Changing a minibinder against a Eubacteriales cytoplasmic protein

The target was a cytoplasmic protein from Eubacteriales.

Target sequence: MADLENMAFLKLRPVSDTRLTEQVTPLLCPGEKIVQQYQGIRDGVLFTDRRIIAVNTQGFTGRKKAFVAMPYSRIQAYSIESAGVIDFDSEVRIWLAGLGMATFELVAGADIFALARLIGSGVPT

Starting binder sequence: DIELPMETTEGGPLILTGRFPASPESLATLRSVRRFLVEKLAKAKVRREALERMIARVDEIIARLEAQ

The predicted pose of the binder on its target:
Amino acid sequence: MADLENMAFLKLRPVSDTRLTEQVTPLLCPGEKIVQQYQGIRDGVLFTDRRIIAVNTQGFTGRKKAFVAMPYSRIQAYSIESAGVIDFDSEVRIWLAGLGMATFELVAGADIFALARLIGSGVPT
Amino acid sequence: DIELPMETTEGGPLILTGRFPASPESLATLRSVRRFLVEKLAKAKVRREALERMIARVDEIIARLEAQ
Repeated sequence: MADLENMAFLKLRPVSDTRLTEQVTPLLCPGEKIVQQYQGIRDGVLFTDRRIIAVNTQGFTGRKKAFVAMPYSRIQAYSIESAGVIDFDSEVRIWLAGLGMATFELVAGADIFALARLIGSGVPT
Repeated sequence: DIELPMETTEGGPLILTGRFPASPESLATLRSVRRFLVEKLAKAKVRREALERMIARVDEIIARLEAQ
């Protein structure tokens, strides 16, 4: 079981890069749509209409880690924070029931309200 | 289930929400959320009262779940 308490995805910058899309398309469910995609230091992170998918983009070094999927339906709590008008960083944190916390650091330009709506629409009430 | 309502602050959006059925997993999650809020409060120069209210709400939910 992965230890999510130490998972951090840093300096995520919005991208329109088709490479991330191509890497995850075979893994998508029928009808699943990618809503936003970001490129960080080590990982690409995609927000779909059903889940968050993290993909290691640092190359093909023989490591078998391809992606981590974090379904919105498994999120028990989440926080989204902008550090003010002039700050570069916004942070999204999710707590997955029984698995811990993951942190996503988004650089300036991220639409945190769109992310809040996306995550909130996937969390059951 | 006990819900943590969404909170926003005057200094910028801070959204925090969740849903907590009666289970040990909920208590573990709430304690992790509490730790996060306490760490934020320790560094905060603004939004301190909002953070304090969020911590108090989390403590209230923990207490209700423990009473079940």

All structures and outcomes here were computed predictions, and none was confirmed by experiment.

Step 1 applied G11I+T17V+F20I+K40R to the starting binder, the first baseline. G11 grazed target G84, T17 paired its backbone with target Y78, F20 rested on target Q76 and A77, and K40 formed salt bridges with target E81 and E91. The predicted outcome was a large loss of binding. The variant could not be placed reliably on the target, and no single change could be blamed.

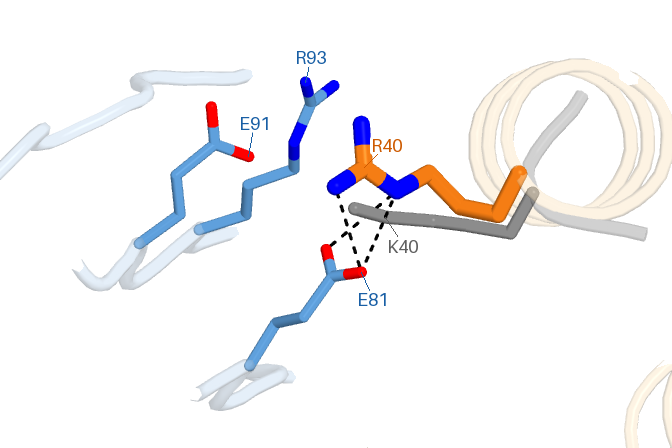
K40R near target E81, E91 and R93, with the old side chain gray, the new one orange and target residues blue. These views use one predicted model apiece and draw its polar contacts as dashes; the discussion ignores those that don't recur across predictions.

Step 2 made F36L in the binder's first helix, where the phenylalanine lay against target S79, R93 and W95. Per the model, binding fell far below the baseline. No dependable arrangement emerged, but leucine probably lacked the broad, flat face that suits tryptophan and arginine neighbors.

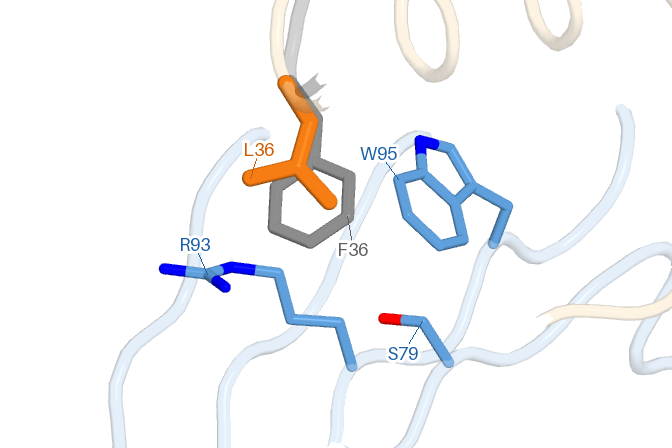
F36L beside target S79, R93 and W95.

Step 3 made G18N in the binder's second strand, where the glycine lightly touched target Q76 and A77. The computed call was a large loss of binding. The new contacts were uncertain. With both neighboring residues bonded to the target's backbone, there may have been little room for a side chain.

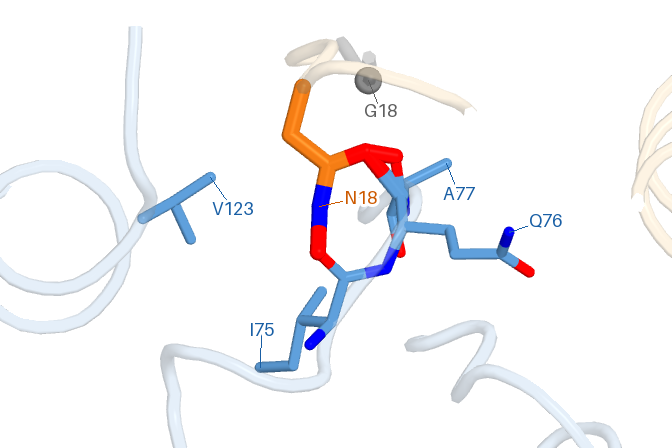
G18N near target I75, Q76, A77 and V123.

Step 4 combined R19G+F36Y. R19 paired its backbone with target Q76 and leaned on target T125, while F36 covered target S79, R93 and W95. The variant showed greatly reduced predicted binding and had no trustworthy placement. Glycine may have loosened the strand, or the tyrosine hydroxyl may have fitted poorly.

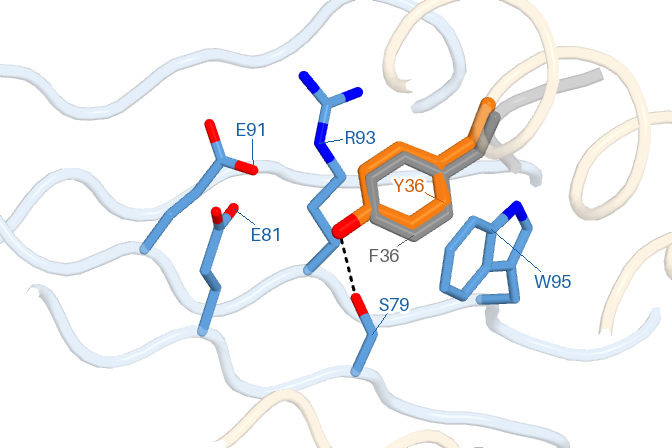
F36Y among target S79, E81, E91, R93 and W95.

Step 5 tried F36M, again replacing the ring that met target S79, R93 and W95. The modelled outcome was a large loss of binding, with the complex left uncertain. Together with the leucine result, this suggested that hydrophobicity alone was insufficient here.

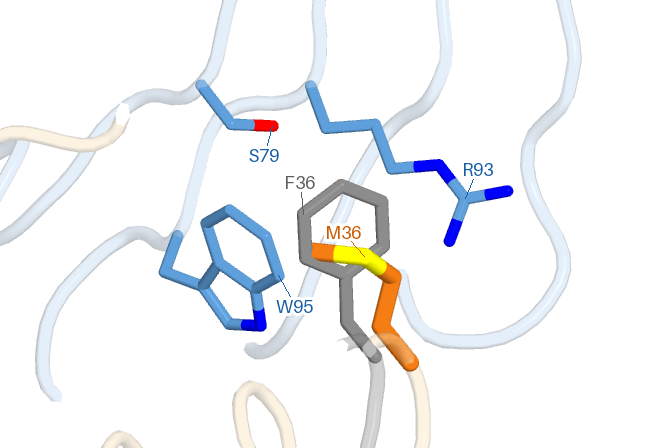
F36M beside target S79, R93 and W95.

Step 6 introduced L16I+E25M+K40F+R47I. L16 touched target S79 and E25 touched target G98. K40 and R47 both formed salt bridges with target E81, and K40 also reached target E91. Predicted binding dropped far below the baseline, and no reliable contacts could be read. Removing positive charges opposite an acidic patch was a plausible cause, though it was not isolated.

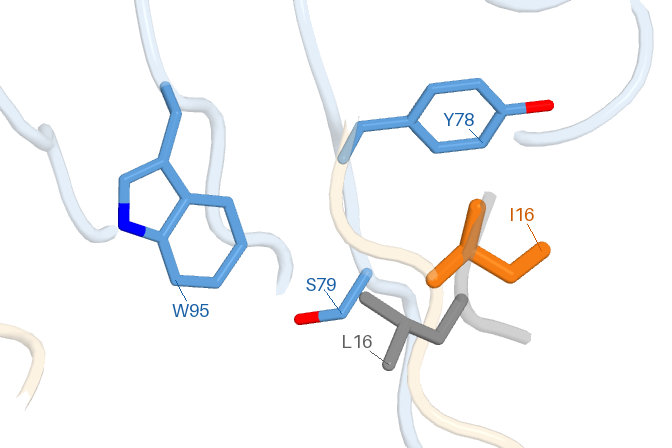
L16I laid onto the earlier design's pose, near target Y78, S79 and W95.

Step 7 paired R19D+F20W. R19 contacted target Q76 and T125, and F20 lay on target Q76 and A77. The prediction was a large loss of binding. The binder's position was unresolved, and either the reversed charge or the bulkier ring could have disturbed the end of the strand.

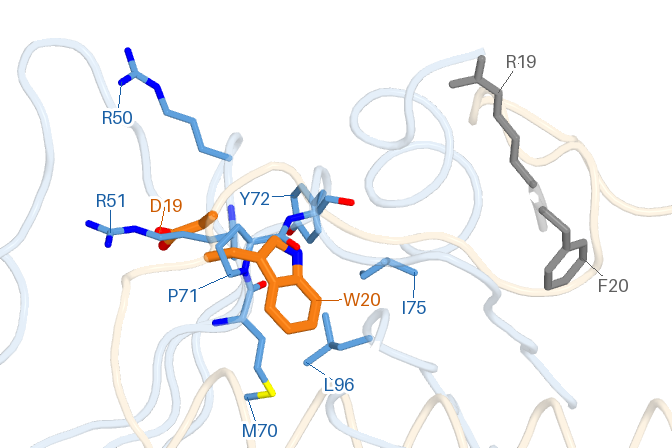
R19D+F20W laid onto the earlier design's pose, with target residues including R50, R51, Y72 and I75.

Step 8 made E25Q in the first helix, where the glutamate rested against target G98. The variant showed improved predicted binding and became the baseline. Q25 only brushed target Q76, A97 and G98, and binder R19 lost its contact with target T125. Removing a charge may have helped, but the contacts did not explain the gain.

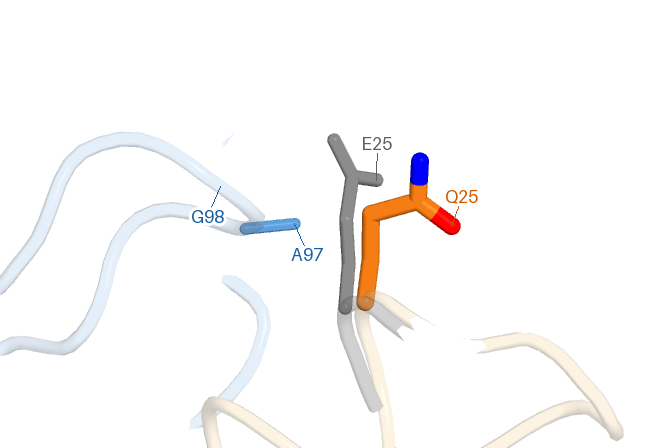
E25Q beside target A97 and G98.

Step 9 combined R35E+F36W. R35 had no lasting target contact, whereas F36 sat on target S79, R93 and W95. The predicted outcome was a gain in binding, and both changes were carried forward. E35 also made no lasting contact, while W36 kept the same partners. Its larger ring probably covered them better, although this step alone could not divide the credit.

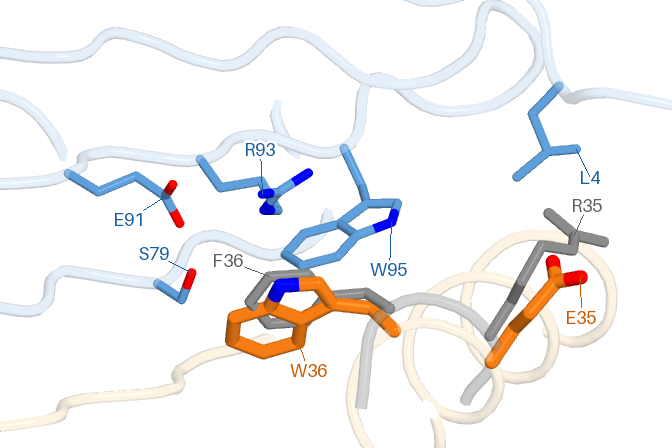
R35E+F36W with target L4, S79, E91, R93 and W95.

Step 10 made S26E, replacing a helix serine that hydrogen-bonded to target Q76. Per the model, binding moved sharply downward. E26 still bonded to Q76, and binder F20 gained packing against target A77, so the contacts left the loss unexplained. A longer, charged side chain may have been costly to accommodate.

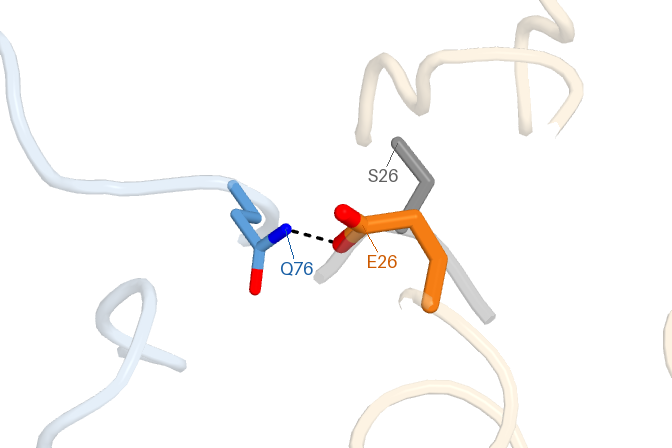
S26E beside target Q76.

Step 11 introduced L14N+R19N+F20H+S26N. L14 lay against target E81, while R19, F20 and S26 met target Q76 through backbone pairing, packing and a hydrogen bond, respectively. The computed call was a large loss of binding, without a credible bound arrangement. Making positions 14 and 20 more polar may have weakened their packing, or the changes around Q76 may have added up.

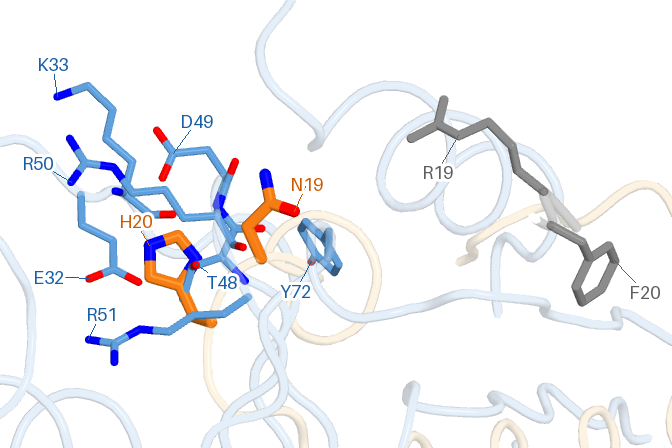
R19N+F20H laid onto the earlier design's pose, with target residues including D49, R50, R51 and Y72.

Step 12 applied P13V+L14N+I15V+V33S. P13 and I15 made backbone hydrogen bonds to target S82 and I80, respectively, L14 touched target E81, and V33 touched target W95. The variant showed much weaker predicted binding, and its placement was doubtful. Serine may have removed a nonpolar contact with W95. L14N had now appeared in two large losses, but never alone.

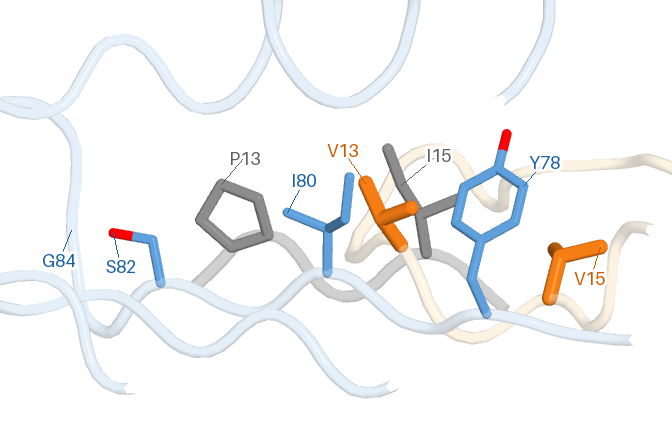
P13V+I15V laid onto the earlier design's pose, near target Y78, I80, S82 and G84.

Step 13 made S32T at a helix serine that hydrogen-bonded to target W95. The predicted outcome was a loss of binding. T32 kept the bond, and binder P13 gained contact with target G84, so the contacts offered no clear cause. Threonine's branched side chain may have suited this helical site less well.

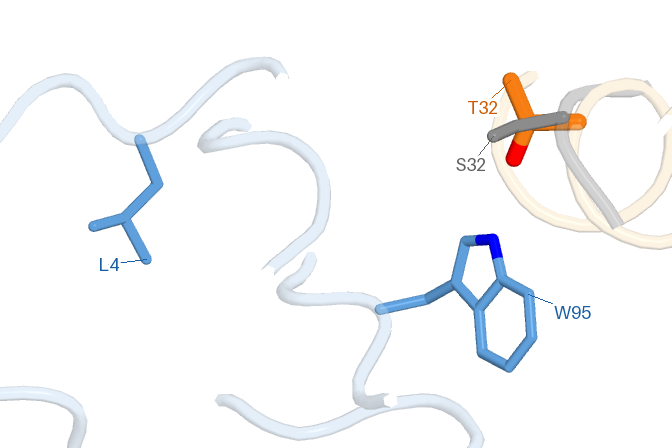
S32T near target L4 and W95.

Step 14 introduced P5N+E10L+T17G+Q25E. P5 and E10 had no persistent target contacts, T17 both paired with and packed against target Y78, and Q25 skimmed target Q76, A97 and G98. Modelled binding moved upward, and all four changes entered the baseline, undoing E25Q.

G17 kept the backbone bond to target Y78 but lost the packing. N5 and L10 stayed off the interface, and E25 remained at its edge. Elsewhere, binder R47 gained a hydrogen bond to the backbone of target S82, binder P13 and F20 picked up target G84 and A77, respectively, and binder L16 lost target S79. The strand may have settled differently, but no single change could be credited.

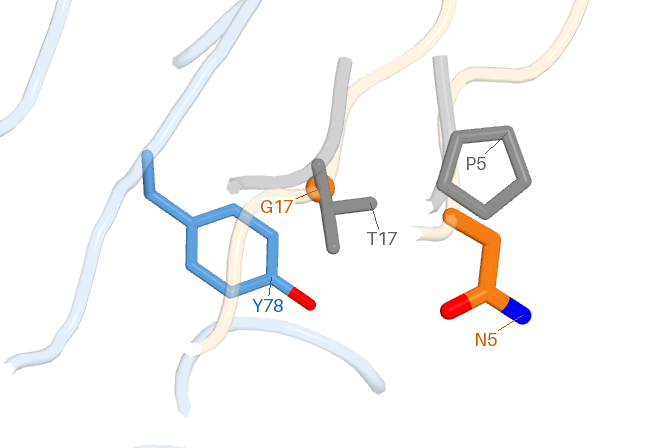
P5N+T17G with target Y78.

Step 15 paired V46T+A67S, in a loop and the second helix, where neither residue held a target contact. The prediction was no real change in binding, so the baseline stayed. Neither replacement engaged the target, which probably explained the indifference.

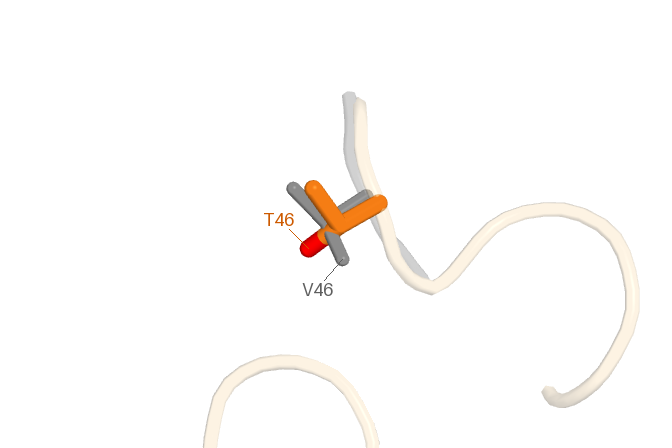
V46T, with no target residue close enough to be drawn.

Step 16 made W36F, replacing the tryptophan that covered target S79, R93 and W95. The variant showed reduced predicted binding. F36 kept those partners and binder L16 regained target S79, but binder R47 lost its bond to target S82. Because E35 stayed in place, this reversal isolated a preference for tryptophan, plausibly for its larger aromatic surface.

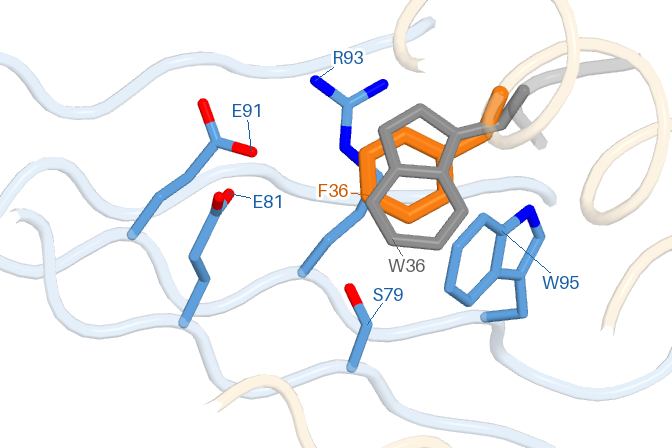
W36F among target S79, E81, E91, R93 and W95.

Step 17 applied E3P+L10E+P21D+R64E. P21 grazed target Q76, and the others had no regular target contact. The predicted outcome was essentially unchanged binding, and the changes were not kept. None of the new residues held a contact, suggesting tolerance outside the interface and no strict need for L10.

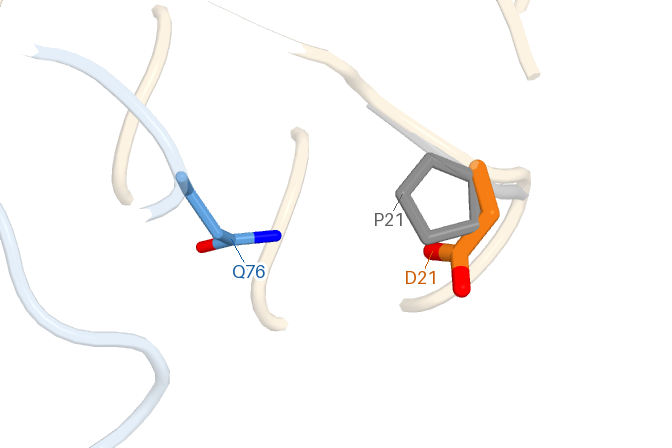
P21D near target Q76.

Step 18 made E52R in the second helix, where the glutamate had no stable target contact. Per the model, binding moved neither up nor down appreciably, and the baseline stayed. R52 also remained off the interface. Binder R19 gained contacts with target P124 and T125 while binder R47 lost its bond to target S82, shifts that may have offset each other.

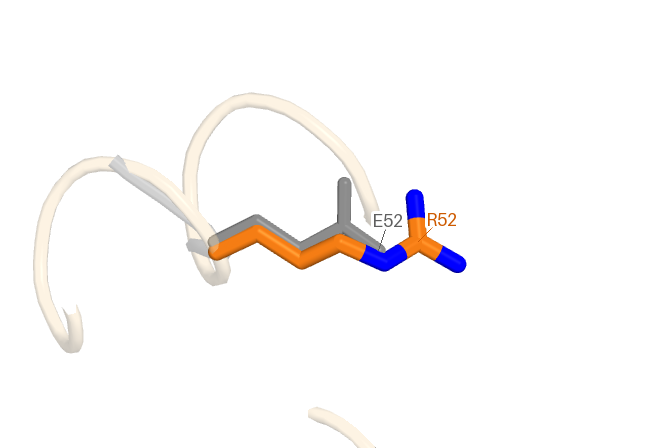
E52R, with no target residue close enough to be drawn.

The best design overall came from step 14. It differed from the start by P5N+E10L+T17G+R35E+F36W and had far better predicted binding, with a confidently modelled interface.

Final binder sequence: DIELNMETTLGGPLILGGRFPASPESLATLRSVREWLVEKLAKAKVRREALERMIARVDEIIARLEAQ

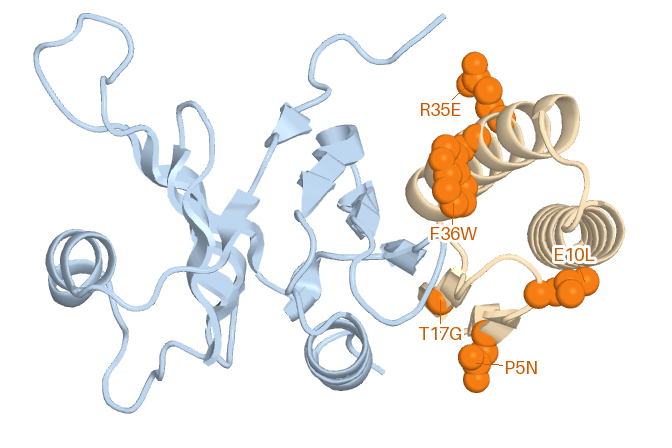
The whole final complex, with the target pale blue, the binder pale orange and side chains that differ from the start as orange spheres.

The predictions favored a binder that ran a strand along the target's own, with binder positions 13, 15, 17 and 19 making backbone bonds to target S82, I80, Y78 and Q76. Glycine sufficed at 17 and was strongly preferred over asparagine at 18, while binder L14 and F20 supplied nonpolar packing. On the helix, the clearest preference was a large aromatic residue at 36 against target S79, R93 and W95, with tryptophan ahead of phenylalanine. Small polar residues suited the nearby hydrogen bonds, binder S26 and T29 to target Q76 and binder S32 to target W95, and binder V33 added packing on W95. The best design also kept positive K40 and R47 opposite target E81, although neither was tested alone.

The predictions argued against leucine or methionine at binder position 36, asparagine at 18, glutamate at 26 and threonine at 32. They also disfavored most combinations that replaced several contacting residues at once, whereas changes confined to positions outside the main interface made little difference.